# Sequence variants of a minibinder against a bacterial ribosomal subunit interface protein

The target was a bacterial ribosomal subunit interface protein.

Target sequence: MKVFTQSVNFNADNELIEFVETKVSTLTKFHDKIVNAEIFLKVQNTSDKENKITEIKINIPGSELIVKRETKTFEEGVNAAVDNLKRQLKRSKEKQRDAQIS

Starting minibinder: QLFSEYARGFFDNPALGREMIRQLARRFPDMRASIRVIEAEEGNIYAAEVDGRYFLFEDGRLVELSRAEFEALLDKHPAYTRIPVNLADFVNQ

Structure prediction before any mutation:
């Protein structure tokens, strides 16, 4: 699975990039045909403390899974987004088995 | 085929997904649709974009939304699956 991370309007340090890509890479445990993952990290220019935007797009054959989080830290946002994506991928796998019976 | 193997997994009820696509294909037989399966607390919301128009699939029927209503729906529910569908594949099904 190729993982592409882009920081917008700020410079992400190597530790953040490694954390993000490591967390997103765990998604391969829940689906064996993920083509790629695109991760967009952005800091909003606002006074709101929850100004870190994490958007993750997972491309699989025939669909795209998209999750967007606004949080106080990128780590929090990435963890929340990955947890949601695990649920979506698990749900997709269960439905595929049901469809194959018919 | 109604859906790709992976796309079927994102409908809570595959029969609802088939009916939504059938209704879209009847109205837009030669177009591509972009279906959104939107995560919500009460269960998934099924919406679509086709031919610059936007629809909600509610109570077994397509209900047209304005662009603003569709965008507000996606903003309110920031987790969804996007499924591209070639409606020509489903004409007369």
């Amino acid at each position: 699975m190729k993982v592409f991370t882009q920081s917008v309007n700020f410079n992400a340090d190597n530790e953040l990039i490694e954390f993000v890509e490591t967390k997103v890479s765990t998604l391969t445990k829940f689906h064996d045909k993920i083509v790629n993952a695109e991760i967009f990290l952005k800091v909003q220019n606002t006074s709101d403390k929850e100004n870190k935007i994490t958007e993750i797009k997972i491309n699989i054959p025939g669909s795209e899974l998209i999750v967007k989080r606004e949080t106080k830290t990128f780590e929090e946002g990435v963890n929340a987004a990955v947890d949601n994506l695990k649920r979506q991928l698990k749900r997709s796998k269960e439905k595929q088995r049901d469809a194959q019976i018919s | 085929q109604l859906f790709s193997e992976y796309a079927r997994g994102f409908f809570d009820n595959p029969a609802l997904g088939r009916e939504m696509i059938r209704q879209l294909a009847r109205r837009f037989p030669d177009m591509r649709a972009s279906i959104r399966v939107i995560e919500a607390e009460e269960g998934n919301i099924y919406a679509a974009e086709v031919d610059g128009r936007y629809f909600l699939f509610e109570d077994g029927r397509l209900v047209e939304l304005s662009r603003a209503e569709f965008e507000a729906l996606l903003d309110k529910h920031p987790a969804y699956t996007r499924i591209p569908v070639n409606l020509a594949d489903f004409v007369n099904q």

All structures, and the effect of every mutation, were computed predictions rather than measurements.

## Tyr80Glu

Engineered into the starting design, the first parent, Tyr80Glu preserved predicted binding. On binder strand 5, Tyr80 lay against target Ile66 and shared a backbone hydrogen bond with it. Glutamate kept both contacts, suggesting that the aromatic ring was dispensable. Nearby, binder Arg82 lost its salt bridge to target Glu64 and settled against Ile66. The parent was retained.

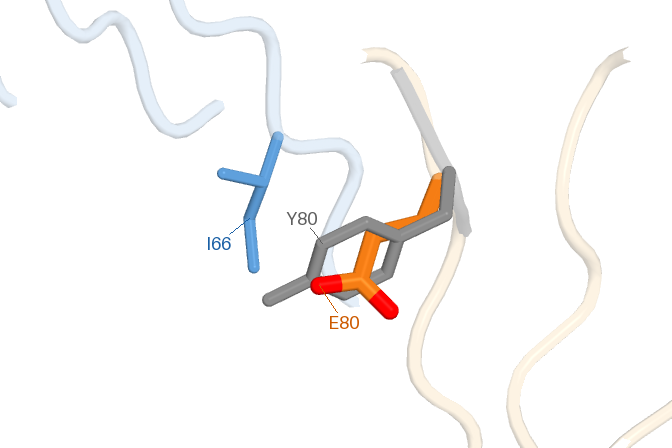
Tyr80Glu beside target Ile66, with the old side chain in gray, the new one in orange and the target in blue. These views use one predicted model apiece and draw its polar contacts as dashes; only those that persist from model to model count as bonds in the text.

## Arg8Lys and Phe10Asp

With Arg8Lys and Phe10Asp, modelled binding stayed about level with the parent's. In binder helix 1, Arg8 had rested on target Ala99, whereas lysine found no lasting partner. Phe10 gave up packing against target Ile60, Ser63, Leu65, Gln88 and Ser92, leaving aspartate with a hydrogen bond to Ser63. The contacts did not explain why losing so much packing cost so little. Neither mutation was kept.

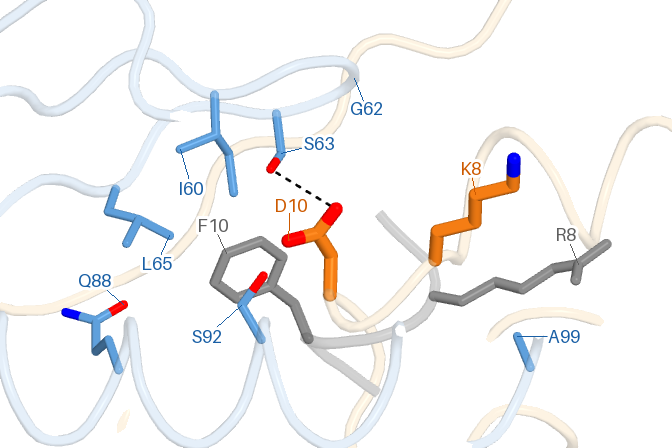
Phe10Asp and Arg8Lys, with target residues including Ile60, Ser63, Leu65 and Ala99.

## Pro78Gly

According to the structural model, Pro78Gly greatly increased binding. In the binder loop before strand 5, proline had leaned on target Lys68 and formed a backbone hydrogen bond with it. Glycine kept that bond and added one from its backbone to target Arg69. Proline restricts the main chain and lacks an amide hydrogen, so the more flexible glycine may have let the loop fit the target strand better. This variant became the parent.

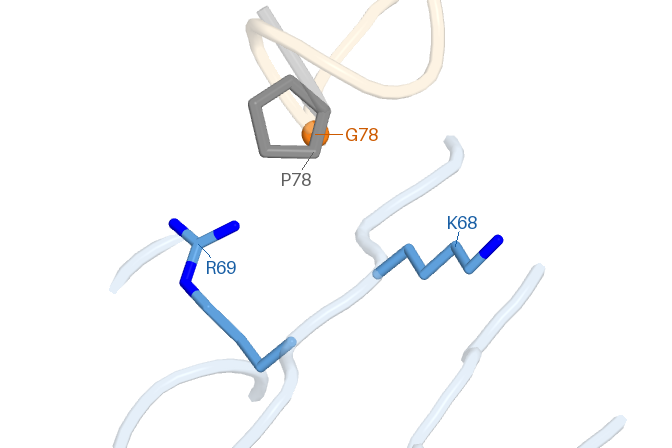
Pro78Gly with target Lys68 and Arg69.

## Tyr80Asn

The Tyr80Asn mutation left predicted affinity about the same. Like glutamate before it, asparagine maintained both the packing and the backbone hydrogen bond with target Ile66. Three dissimilar residues had now served here, as might be expected where the main chain does most of the work. The mutation was not carried forward.

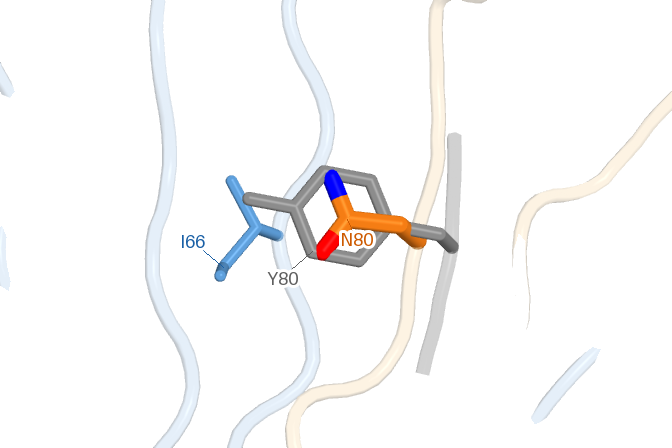
Tyr80Asn with target Ile66.

## Arg8His and Pro84Tyr

Introduced together, Arg8His and Pro84Tyr sharply loosened predicted binding. Binder Arg8 had only grazed target Lys95 and Ala99, while histidine made a backbone hydrogen bond to target Ser92. On binder strand 5, proline and tyrosine alike made only glancing contact around target Gly62. These contacts did not account for the decline. Proline's rigidity may have mattered, but neither mutation was tested alone, and both were dropped.

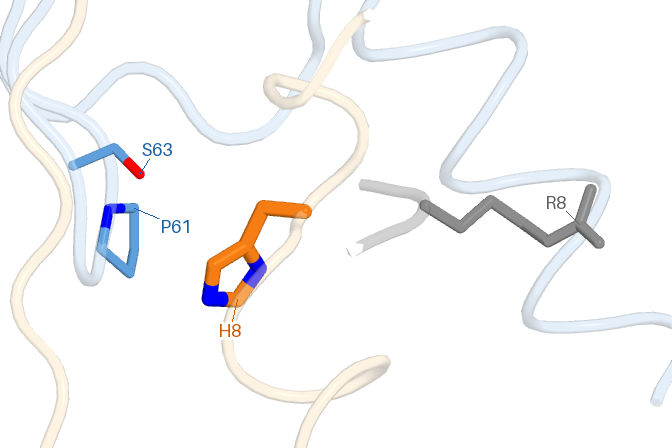
Arg8His with target Pro61 and Ser63, the old binder superimposed on the new pose.

## Arg8Met, Glu39Met and Pro84Leu

With Arg8Met, Glu39Met and Pro84Leu, computed binding deteriorated severely relative to the parent. From a binder loop, Glu39 had formed a hydrogen bond to target Asn84 and a salt bridge to target Arg91. Uncharged methionine lost both and lay against target Gln88. Binder Met8 had no stable contact, and Leu84 gained a backbone hydrogen bond with target Gly62.

Elsewhere, binder Gly78 lost its bond to target Arg69, and binder Asp75 its salt bridge to target Lys68. The missing polar contacts or the replacement of Pro84 could have been responsible. The parent stood.

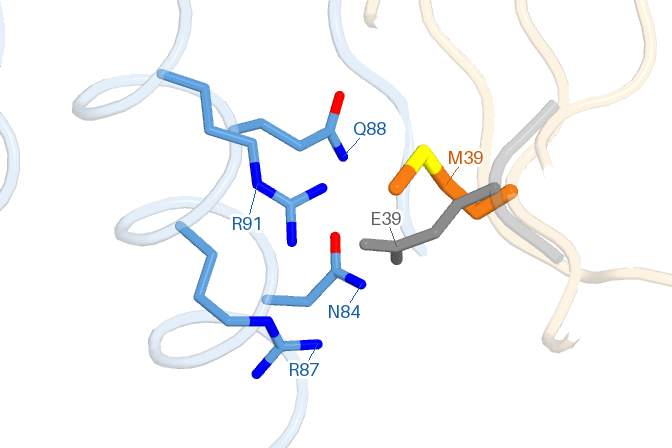
Glu39Met with target Asn84, Arg87, Gln88 and Arg91.

## Arg8Asn, Thr81Arg and Ile83Met

In the model, Arg8Asn, Thr81Arg and Ile83Met left binding essentially unaffected. Binder Asn8 engaged target Gln96 through packing and a backbone hydrogen bond. On binder strand 5, position 81 traded a hydrogen bond to target Gln88 for packing against Leu65, and Met83 met target Ser63 more fully than isoleucine had.

However, binder Arg82 came near the like charge of target Lys57, and binder Glu39 lost its salt bridge to Arg91. Gains and losses may have cancelled, and the variant was set aside.

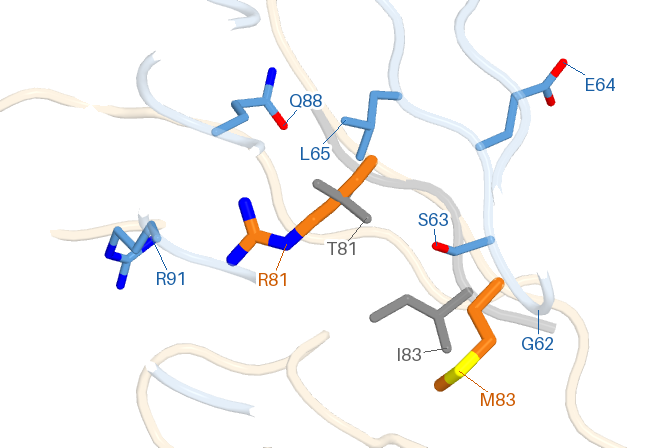
Thr81Arg and Ile83Met, with target residues including Ser63, Leu65 and Gln88.

## Arg8Leu and Ala79Asp

The Arg8Leu and Ala79Asp mutations spared predicted affinity, although the binder shifted on the target. Its Leu8 made no lasting contact. On strand 5, where Ala79 had touched the target only lightly, aspartate packed against target Val67, hydrogen-bonded to the Lys68 backbone and paired with the positive charge of Arg69. Binder Glu39, Gly78 and Thr81 each lost a hydrogen bond to the target, perhaps offsetting these gains. The parent was unchanged.

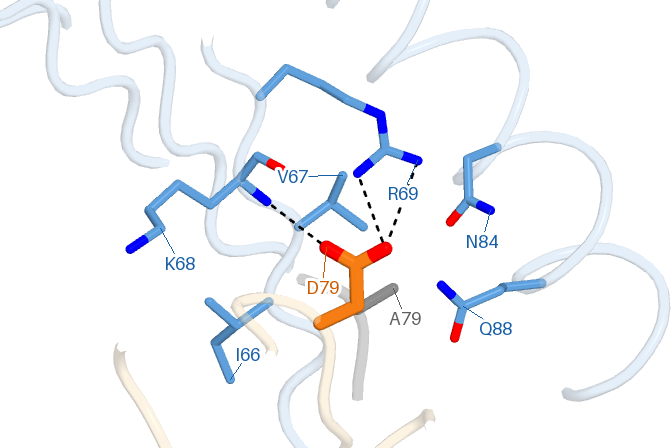
Ala79Asp, with target residues including Val67, Lys68 and Arg69.

## Arg8Asp, Glu39Lys and Ala79Gly

Built into the parent, Arg8Asp, Glu39Lys and Ala79Gly loosened modelled binding. Binder Asp8 and Gly79 only skimmed the target, like the residues they replaced. Lys39 rested on target Gln88 without glutamate's bonds to Asn84 and Arg91, and binder Asp75 lost its salt bridge to target Lys68. A positive charge probably suited the surroundings of target Arg87 and Arg91 poorly, though its effect was not isolated. All three mutations were discarded.

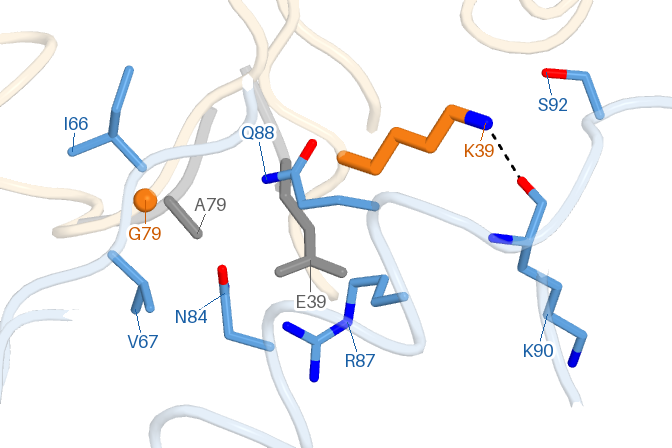
Glu39Lys and Ala79Gly, with target residues including Val67, Asn84, Arg87 and Gln88, the old binder overlaid on the new pose.

## Arg8Leu, Gly17Ala and Ala79Asn

For Arg8Leu, Gly17Ala and Ala79Asn, predicted binding fell below the parent's. Binder Leu8 had no persistent contact, nor did position 17 in helix 2 before or after mutation. Asn79 merely brushed the target, forming none of the bonds that aspartate had. Binder Ser4 and Tyr6 gained contacts around target Pro61, but Asp75 and Thr81 lost their polar links to target Lys68 and Gln88, which may have contributed. The parent was kept.

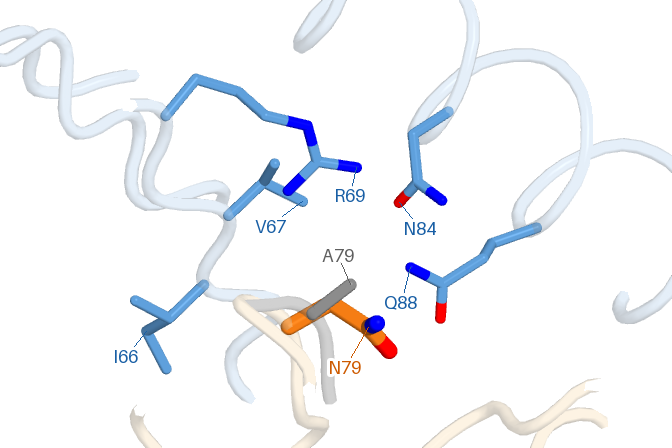
Ala79Asn with target Ile66, Val67, Arg69, Asn84 and Gln88.

## Met31Ser and Glu39Asp

According to the model, Met31Ser and Glu39Asp increased binding. Binder loop position 31 had no stable target contact with either residue. The shorter acid at position 39 kept the hydrogen bond to target Asn84, moved its salt bridge from Arg91 to Arg87 and packed against Gln88. Binder Tyr6 also gained packing against target Ile60 and Pro61, while Thr81 lost its bond to target Gln88.

Aspartate plausibly fitted this basic stretch of target helix better, although Ser31 could have helped indirectly. Both mutations passed into the new parent.

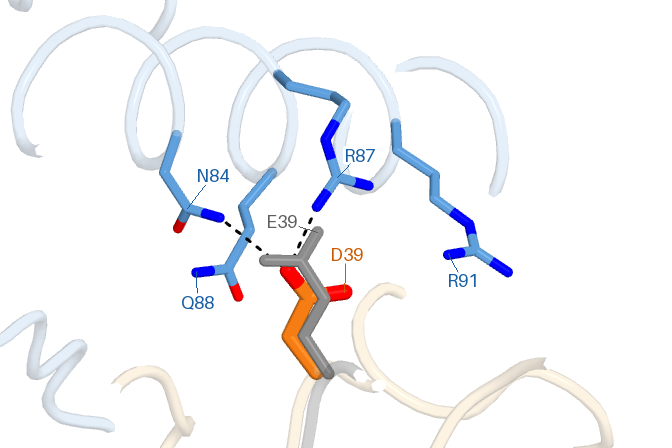
Glu39Asp with target Asn84, Arg87, Gln88 and Arg91.

## His77Tyr and Ala79Ser

The His77Tyr and Ala79Ser mutations made little difference to expected affinity. In binder helix 3, histidine and tyrosine both just reached target Arg69. Binder Ala79, which in this parent sat against target Val67, gave way to a serine that hydrogen-bonded to target Arg69 and Asn84. Exchanging a small nonpolar contact for polar ones appeared to be an even trade, and neither mutation was adopted.

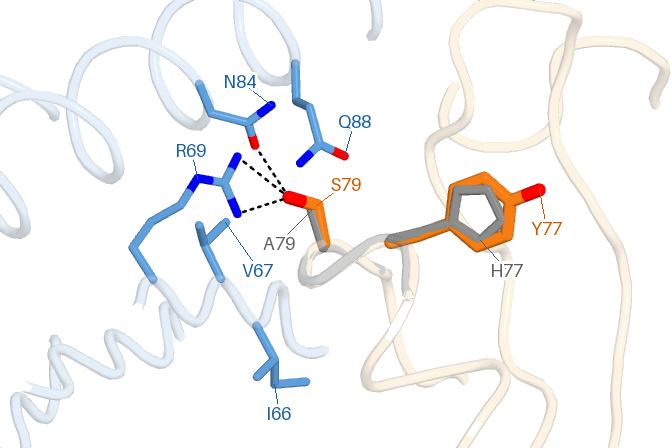
Ala79Ser and His77Tyr, with target residues including Val67, Arg69 and Asn84.

## Gly9Ala, Asp12Glu and Ala79Met

Engineered into the parent, Gly9Ala, Asp12Glu and Ala79Met weakened predicted binding. In binder helix 1, Ala9 packed against target Ser92 and Lys95, which glycine had hardly reached, and made a backbone hydrogen bond to Lys95. In the following loop, Glu12 lost aspartate's salt bridge to target Arg91 and backbone bond to Lys95. Binder Met79 extended beyond target Val67 to Leu65, Asn84, Leu85 and Gln88.

More packing thus did not ensure a better prediction, and the contacts singled out no cause. The variant was dropped.

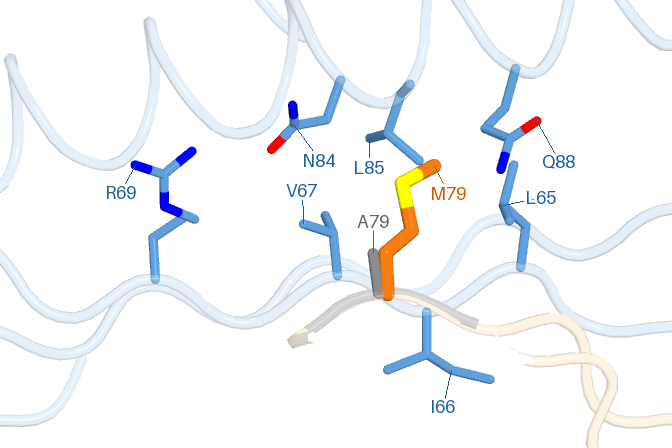
Ala79Met, with target residues including Leu65, Val67, Asn84, Leu85 and Gln88.

## Gly9Ala and Ala79Asn

With Gly9Ala and Ala79Asn, modelled binding deteriorated greatly. Binder Ala9 again pressed against target Ser92 and Lys95, Asn79 kept alanine's contact with target Val67, and binder Tyr6 lost its packing against target Lys33. These modest changes left so large a decline unexplained. Each mutation had already appeared in a poorer variant, but never alone. The parent remained.

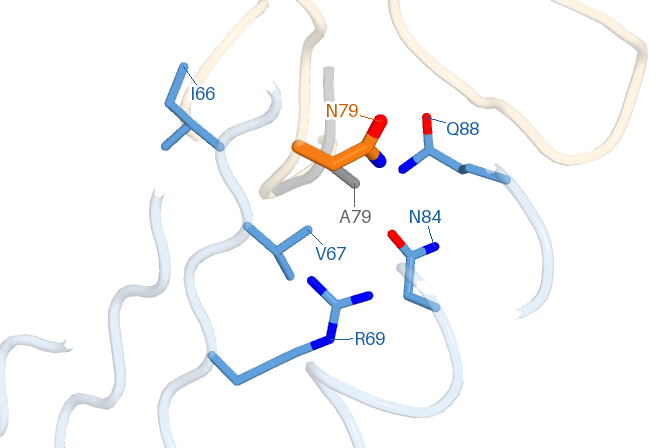
Ala79Asn with target Ile66, Val67, Arg69, Asn84 and Gln88.

## Tyr6Phe and Ala79Asn

The model indicated that Tyr6Phe and Ala79Asn decreased binding. In binder helix 1, Tyr6 had nestled among target His31, Lys33, Ile60 and Pro61 and hydrogen-bonded to Lys33. Phenylalanine, lacking the hydroxyl, held no lasting contact. Binder Asn79 still met target Val67, and Thr81 gained contacts with target Leu65 and Gln88. Losing the tyrosine's hold was a plausible cause, but Asn79 had accompanied other declines. Neither mutation was retained.

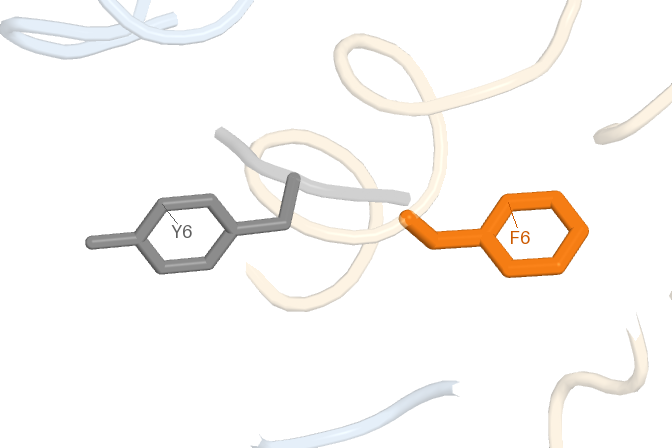
Tyr6Phe with the old binder overlaid on the new pose and no target residue near enough to draw.

## Gly9Ser, Phe10Leu and Asp12Ala

The Gly9Ser, Phe10Leu and Asp12Ala mutations boosted predicted affinity. Binder Ser9 packed against target Ser92, hydrogen-bonded to it and made a backbone bond to Lys95. Leu10 gave up phenylalanine's packing against target Leu65 and Ser92, and Ala12 lost aspartate's bonds to target Arg91 and Lys95. Both new residues only grazed Lys95. Binder Tyr6 left target His31, Lys33 and Pro61 for Leu65, Leu89 and Ser92, partly taking over the surface that Phe10 had covered.

Serine's hydroxyl may have supplied what alanine could not, but the gain belonged to the three mutations jointly. All were carried forward.

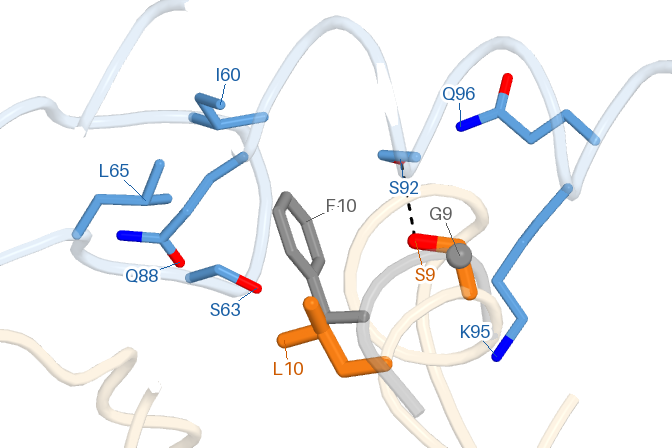
Gly9Ser and Phe10Leu, with target residues including Leu65, Ser92 and Lys95.

## The final design

The best design combined Gly9Ser, Phe10Leu, Asp12Ala, Met31Ser, Glu39Asp and Pro78Gly. Its interface was modelled with confidence, and its predicted binding was far better than the starting design's.

Final minibinder: QLFSEYARSLFANPALGREMIRQLARRFPDSRASIRVIDAEEGNIYAAEVDGRYFLFEDGRLVELSRAEFEALLDKHGAYTRIPVNLADFVNQ

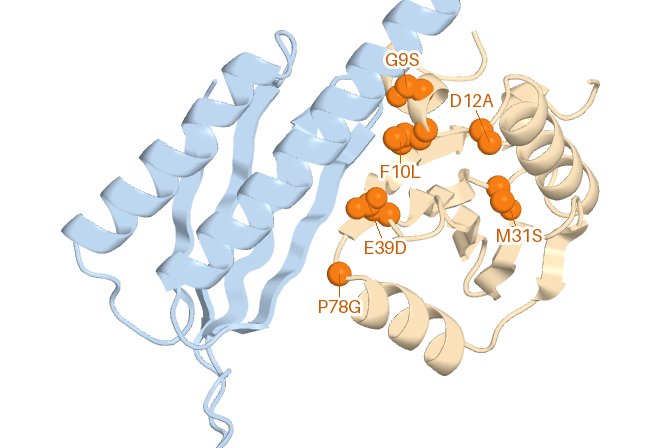
The final complex, with the target in pale blue, the binder in pale orange and side chains that differ from the start as orange spheres.

## What this target wants from a binder

The predictions favored backbone pairing of binder positions 78, 80 and 82 with target Lys68, Ile66 and Glu64. Glycine in place of proline at 78 gave the only gain traceable to a single mutation. Position 80 accepted tyrosine, glutamate or asparagine, and Arg82 added a salt bridge to target Glu64, though one that could be lost without evident cost. Alanine sufficed at 79, where variants with serine or aspartate fared about as well.

Along the target helix, the predictions favored an acid at binder position 39, with aspartate facing target Asn84, Arg87 and Arg91 in the best design. That design also placed a small hydrogen-bonding serine at 9 against target Ser92, and the ring of Tyr6 on hydrophobic target Ile60, Leu65 and Leu89. Binder position 8 tolerated several side chains and seemed to contribute little.

The predictions disfavored binders with methionine or lysine at 39, alanine at 9, phenylalanine at 6, a replacement for Pro84, or asparagine, glycine or methionine at 79. Each of these was tested only alongside other mutations, so the case for avoiding any one of them remained an inference.